# Designing a nanobody against a DUF1653 domain-containing protein

The starting design is a nanobody (VHH) that lies across strands and loops of its target, a DUF1653 domain-containing protein. All structures and binding changes here are computational predictions, not observations.

Target sequence: MPPVPGIYRHYKGALYEVLGSAQHSENEETLVVYRALYGEYGLWVRPLAMFTETVEQDGQTRPRFALEKAF

Starting nanobody: QVQLVESGGGLVQAGGSLRLSCAASGSTSSIYITGWYRQAPGKERELVAAILLGSGGTYYADSVKGRFTISRDNAKNTVYLQMNSLKPEDTAVYYCAAFVRGVTPPYWGQGTQVTVSS

Computed backbone of the complex, before any changes:
Amino acid sequence: MPPVPGIYRHYKGALYEVLGSAQHSENEETLVVYRALYGEYGLWVRPLAMFTETVEQDGQTRPRFALEKAF
Amino acid sequence: QVQLVESGGGLVQAGGSLRLSCAASGSTSSIYITGWYRQAPGKERELVAAILLGSGGTYYADSVKGRFTISRDNAKNTVYLQMNSLKPEDTAVYYCAAFVRGVTPPYWGQGTQVTVSS
């Protein structure tokens, strides 16, 4: 399931806005389109599986990006 | 292009209130989110509150939930930040930012100083 648009927190603490998802025109991979809400406020893409994956931190499984507020 | 002007900052005692305003002009129909950020000396600029201008959805940082309220007056192209129960830790320069689809970085105002004395 593609992530809903909204504000997400990366497991290291930084905030991002998910704008939605797109298809890569060459390989049809689904990419999540998102923006950093800090620094240079850059616009980024990441494969859906890598955006939605979990990470291991201090013996705990956490989402790489956690939904803070759906838009 | 979008121009933003903040106002409403000042010196206030702890427990007090201020209302910040962010007046937008120019191509304002292209703005989809307005956010309030703050930056205290020696700290990174942080998102405090944001409003989605279509639906009215809002976001608040945990440090301000229950104390700050973001709102918009569509007729005036103005977004407000009502700040209640102010604490010395809220002392910072407050900036509004306007996010436009397809545009990076966002548009910024010049900032307004908020100083909360204990």

Numbering is sequential along each chain, not by antibody convention. The binder's CDR3 and framework residues Y37 and W108 gather around target R35, L37 and Y41. CDR1 reaches target E17 and F71, while CDR2 meets I7, L15, K69 and F71. Each design is compared with its parent, the best design so far.

## 1. Position 104

Q: Binder T104, in CDR3, hydrogen-bonds to target R35. What does T to D at position 104 do?

A: It is expected to reduce affinity. The design cannot be placed reliably, so its contacts are unknown. Aspartate could attract R35, but nearby target E40 may repel it.

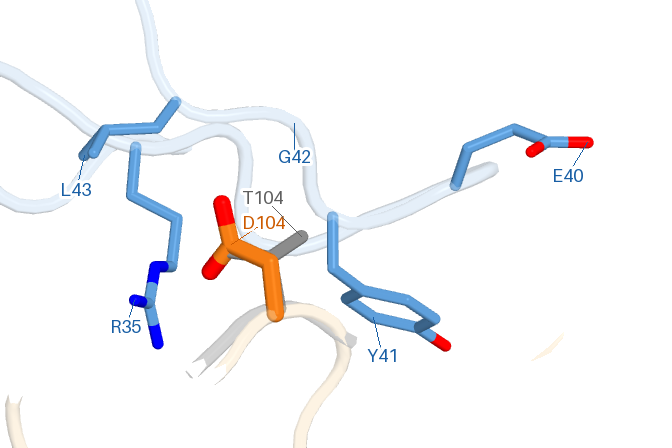
T to D at position 104 on the parent's pose near target R35, E40 and Y41, with the old side chain gray, the new orange and target residues blue. Dashes in these pictures mark polar contacts in a single prediction; a bond that most other predictions lack is treated as absent in the text.

## 2. Position 99

Q: Binder F99, in CDR3, rests against target R35, L37 and Y41. How does F to Q at position 99 fare?

A: Affinity is expected to fall. No dependable pose emerges; a polar amide probably cannot replace the ring on this largely nonpolar patch.

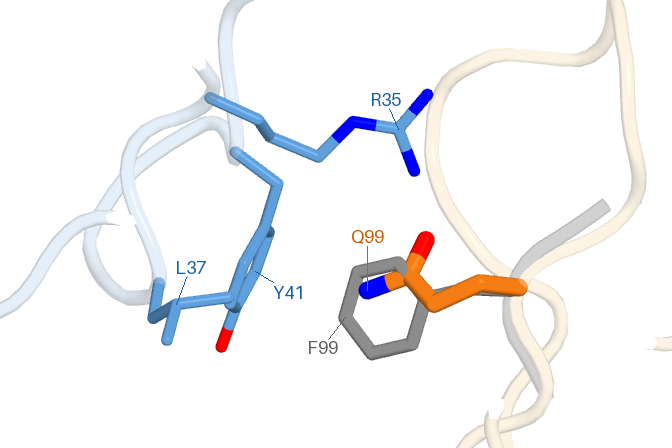
F to Q at position 99 on the parent's pose, with target R35, L37 and Y41.

## 3. Position 52

Q: Binder L52, in CDR2, leans on target F71. What follows from L to N at position 52?

A: This substitution is expected to enhance affinity, and the design becomes the parent. N52 still touches F71. Elsewhere, binder I33 meets target E17, the V100 backbone hydrogen-bonds to target R35, and T104 bonds to target Y41's backbone. The compact, polar side chain may let the binder settle better.

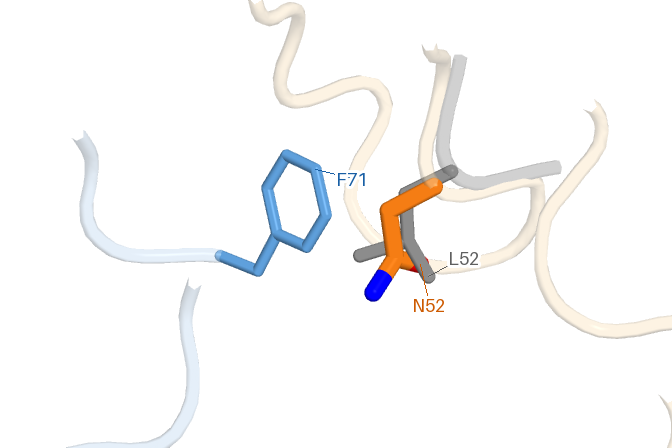
L to N at position 52, beside target F71.

## 4. Position 59

Q: Binder Y59, in CDR2, covers target I7 and L15. What about Y to F at position 59?

A: Expected affinity is about unchanged, and the parent stays. F59 keeps those contacts and adds target E68, suggesting the ring matters more than the hydroxyl.

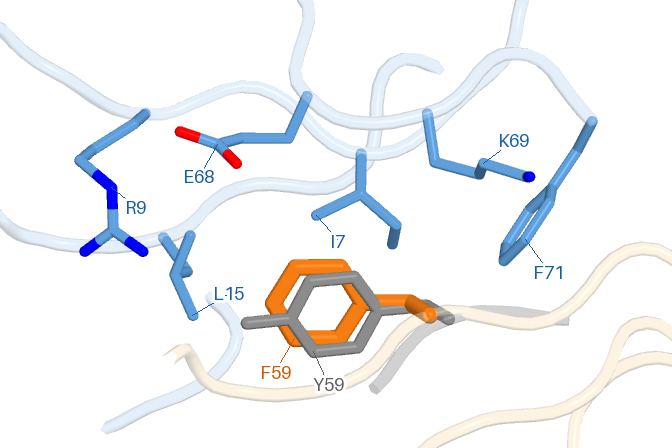
Y to F at position 59, with target I7, L15 and E68.

## 5. Position 105

Q: Binder P105, in CDR3, grazes target E40 and Y41. What does P to F at position 105 bring?

A: A reduction in affinity is expected, and the placement becomes uncertain. Proline restricts the backbone, so it may help shape CDR3 despite touching little.

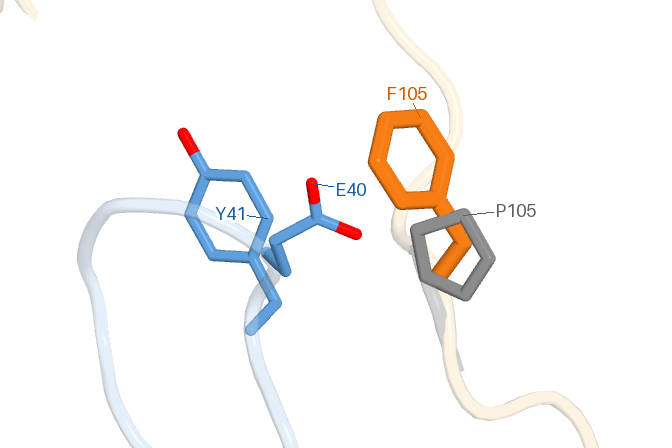
P to F at position 105, near target E40 and Y41.

## 6. Position 55

Q: Binder S55, in CDR2, brushes target F71. How does S to D at position 55 compare?

A: It is expected to reduce affinity. Without a trustworthy pose the cause is unclear, though a negative charge may be poorly accommodated beside the ring.

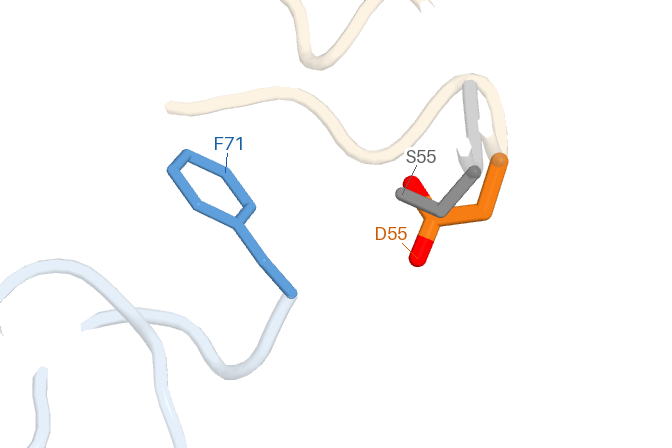
S to D at position 55, near target F71.

## 7. Position 52

Q: Binder N52 sits against target F71. What happens with N to Y at position 52?

A: Affinity is expected to drop sharply. No reliable arrangement is found, perhaps because tyrosine is too bulky for the space.

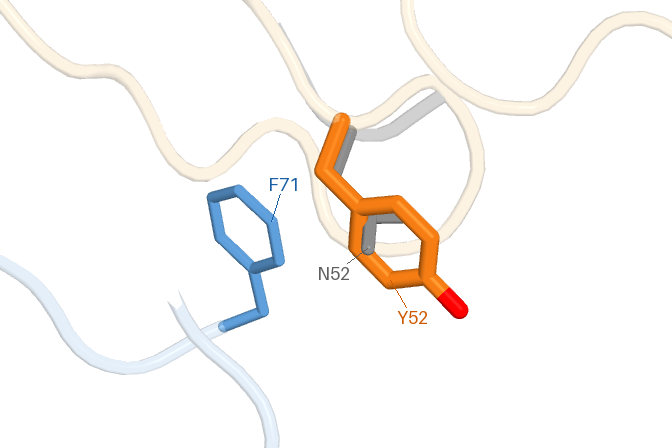
N to Y at position 52, near target F71.

## 8. Position 59

Q: Binder Y59 lies over target I7 and L15. What is the effect of Y to P at position 59?

A: A large reduction in affinity is expected, with no credible pose. Proline removes the ring that tyrosine and phenylalanine share, and may also distort the backbone.

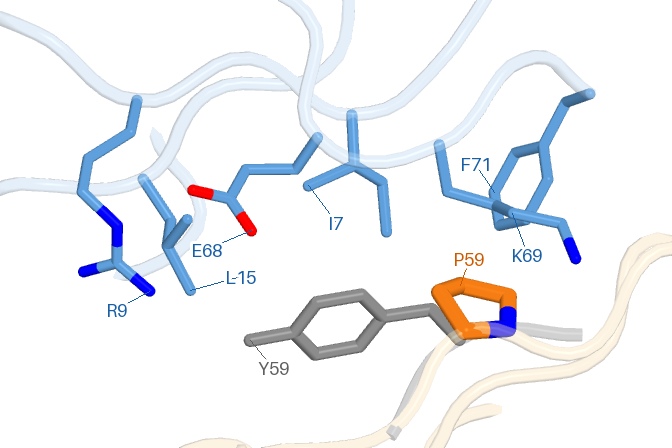
Y to P at position 59 on the parent's pose, with target I7 and L15.

## 9. Position 102

Q: Binder G102, in CDR3, only skims target R35 and L43. What does G to L at position 102 do?

A: Enhanced affinity is expected, so L102 joins N52 in the parent. Leucine reaches target L19, probably covering nonpolar surface that glycine leaves exposed.

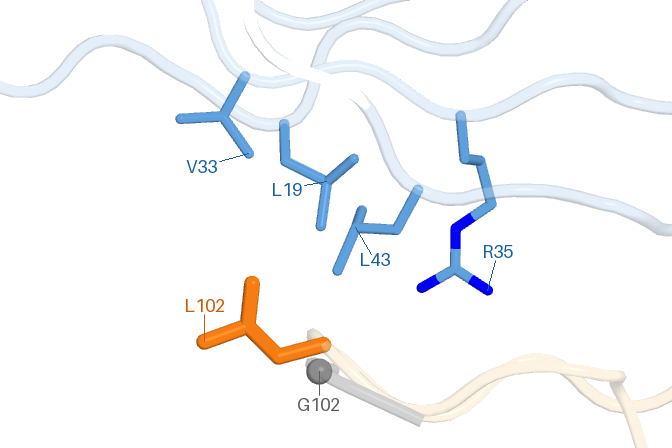
G to L at position 102, with target L19, R35 and L43.

## 10. Position 32

Q: Binder Y32, in CDR1, lies against target E17 and hydrogen-bonds to it and R35. How does Y to R at position 32 fare?

A: The substitution is expected to reduce affinity. R32 forms a salt bridge with E17 and touches target L19, while binder F99 gains contact with target Y41. However, R32 also approaches the positive R35, and repulsion may outweigh the gains.

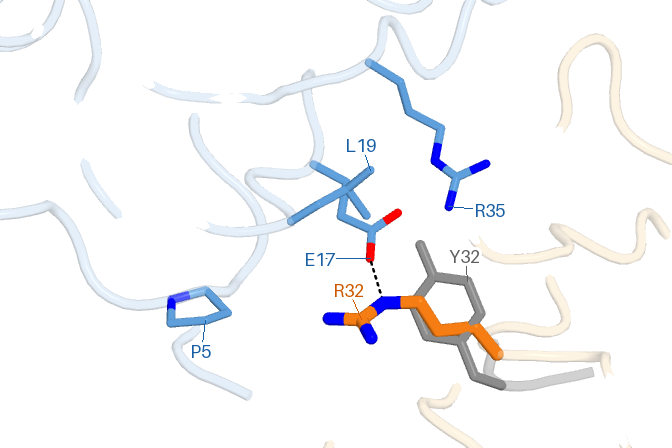
Y to R at position 32, with target E17, L19 and R35.

## 11. Position 52

Q: Binder N52 contacts target F71. With L102 present, what comes of N to L at position 52?

A: It is expected to reduce affinity greatly. Leucine touches F71 too, so the contacts do not explain the gap, though its direction agrees with design 3.

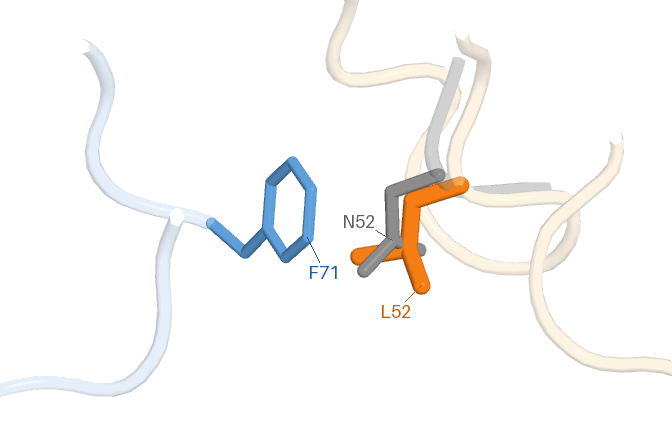
N to L at position 52, beside target F71.

## 12. Position 105

Q: Binder P105 lightly touches target Y41. What about P to R at position 105?

A: Expected affinity falls steeply. R105 makes a salt bridge with target E40, binder F99 meets target Y41, and the T104 backbone bonds to target R35. But T104 loses its hydrogen bond to Y41's backbone, suggesting a costly rearrangement of CDR3.

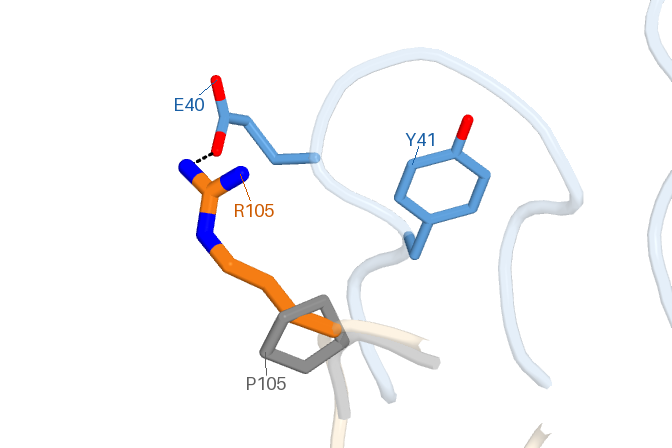
P to R at position 105, with target E40 and Y41.

## 13. Position 52

Q: Binder N52 rests on target F71. What does N to Y at position 52 do in the parent carrying L102?

A: A severe reduction in affinity is expected. The binder adopts another pose, with Y52 against target M1 and P2 and hydrogen-bonded to P2's backbone. Tyrosine apparently fits the original site poorly.

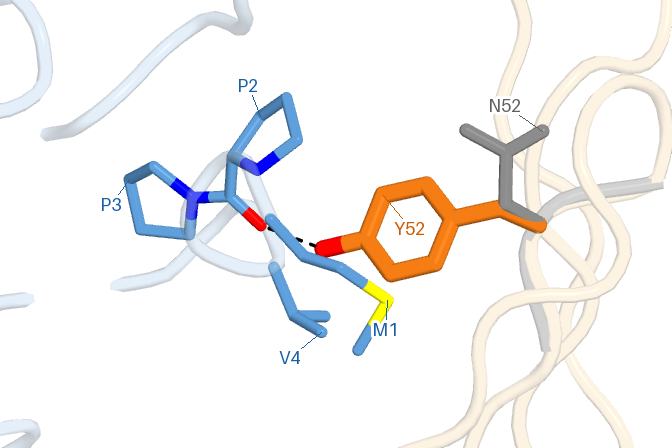
N to Y at position 52, with the parent laid onto the new pose, near target M1 and P2.

## 14. Position 105

Q: Binder P105 makes faint contact with target Y41. How does P to A at position 105 compare?

A: This is expected to reduce affinity markedly. A105 has no lasting target contact. Binder F99 gains target Y41, and T104 gains target L43 and a backbone bond to R35, but again loses its bond to Y41's backbone. Aromatic, charged and small replacements all fare worse, which points to proline's backbone constraint.

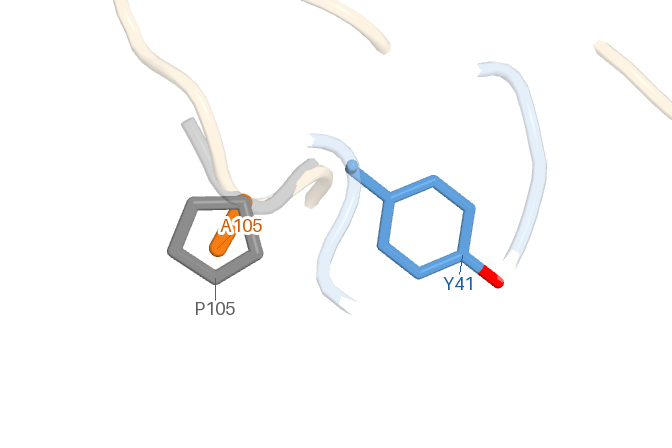
P to A at position 105, near target Y41.

## 15. Position 102

Q: Binder L102 nestles against target L19. What follows from L to F at position 102?

A: Little change in affinity is expected, and leucine is retained. F102 touches target L19 and V33; either hydrophobic side chain seems to serve.

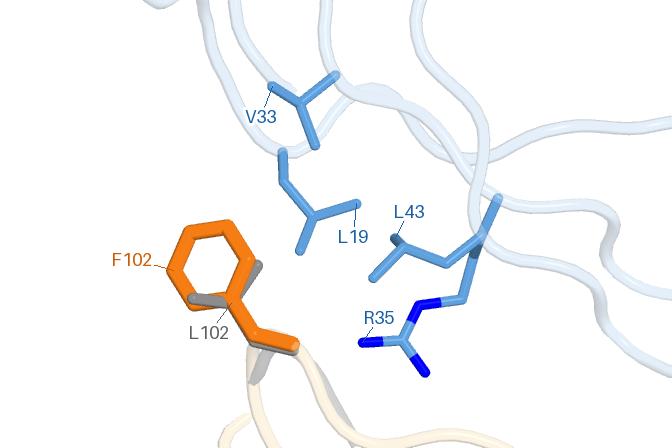
L to F at position 102, with target L19 and V33.

## 16. Position 58

Q: Binder T58, in CDR2, grazes target K69 and F71. What does T to A at position 58 bring?

A: It is expected to enhance affinity, and A58 is carried forward. Alanine touches both just as lightly, but neighboring binder Y59 now rests against K69. The smaller side chain may give it room.

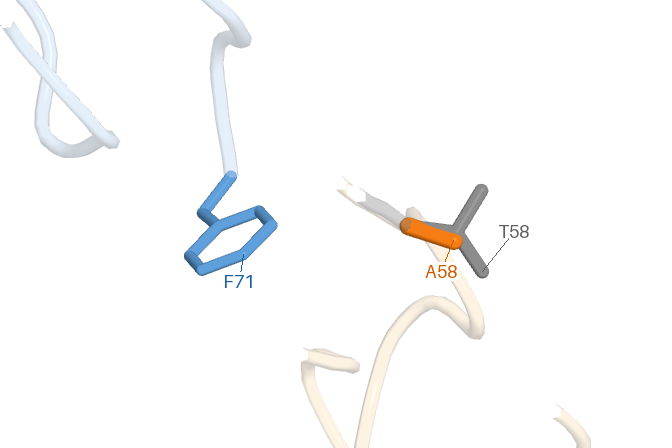
T to A at position 58, near target F71.

## 17. Position 52

Q: Binder N52 adjoins target F71. With A58 and L102 present, what does N to L at position 52 do?

A: Affinity is expected to decline sharply. L52 keeps the F71 contact, but binder L102 loses touch with target L43, hinting at a shift across the interface.

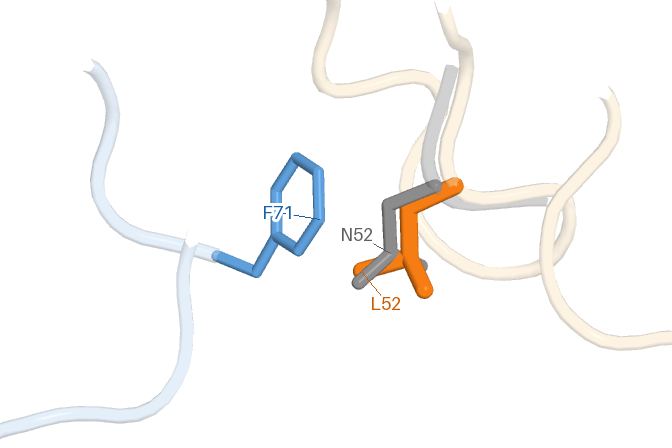
N to L at position 52, next to target F71.

## The resulting design

Design 16 is the best overall, carrying L to N at position 52, T to A at position 58 and G to L at position 102. Its expected affinity is far above the starting design's, and its interface is predicted with moderate confidence.

Final nanobody: QVQLVESGGGLVQAGGSLRLSCAASGSTSSIYITGWYRQAPGKERELVAAINLGSGGAYYADSVKGRFTISRDNAKNTVYLQMNSLKPEDTAVYYCAAFVRLVTPPYWGQGTQVTVSS

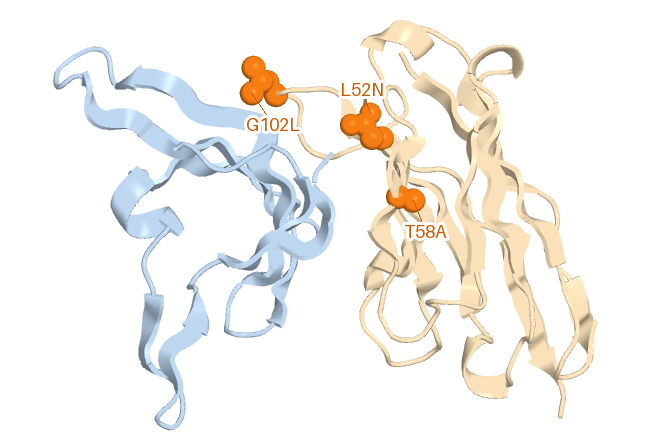
The final complex, with the target pale blue, the binder pale orange and side chains that differ from the start as orange spheres.

## What this target wants

The predictions favor nonpolar cover for target L37 and Y41, supplied by binder Y37, L47, F99, P106 and W108. Target R35 takes hydrogen bonds from Y32 and the backbones of V100 and V103, while T104 bonds to target Y41's backbone. Proline at binder position 105 appears to support this arrangement.

They also favor an aromatic ring at binder position 59 over target I7 and L15, with a small alanine at 58, and leucine or phenylalanine at 102 against target L19. Beside target F71, asparagine at 52 is preferred to leucine or tyrosine.

The predictions argue against aspartate at 55 or 104, glutamine at 99, proline at 59 and arginine at 32 or 105. Both arginines gain salt bridges yet lower expected affinity, so a new contact must be weighed against what it disturbs.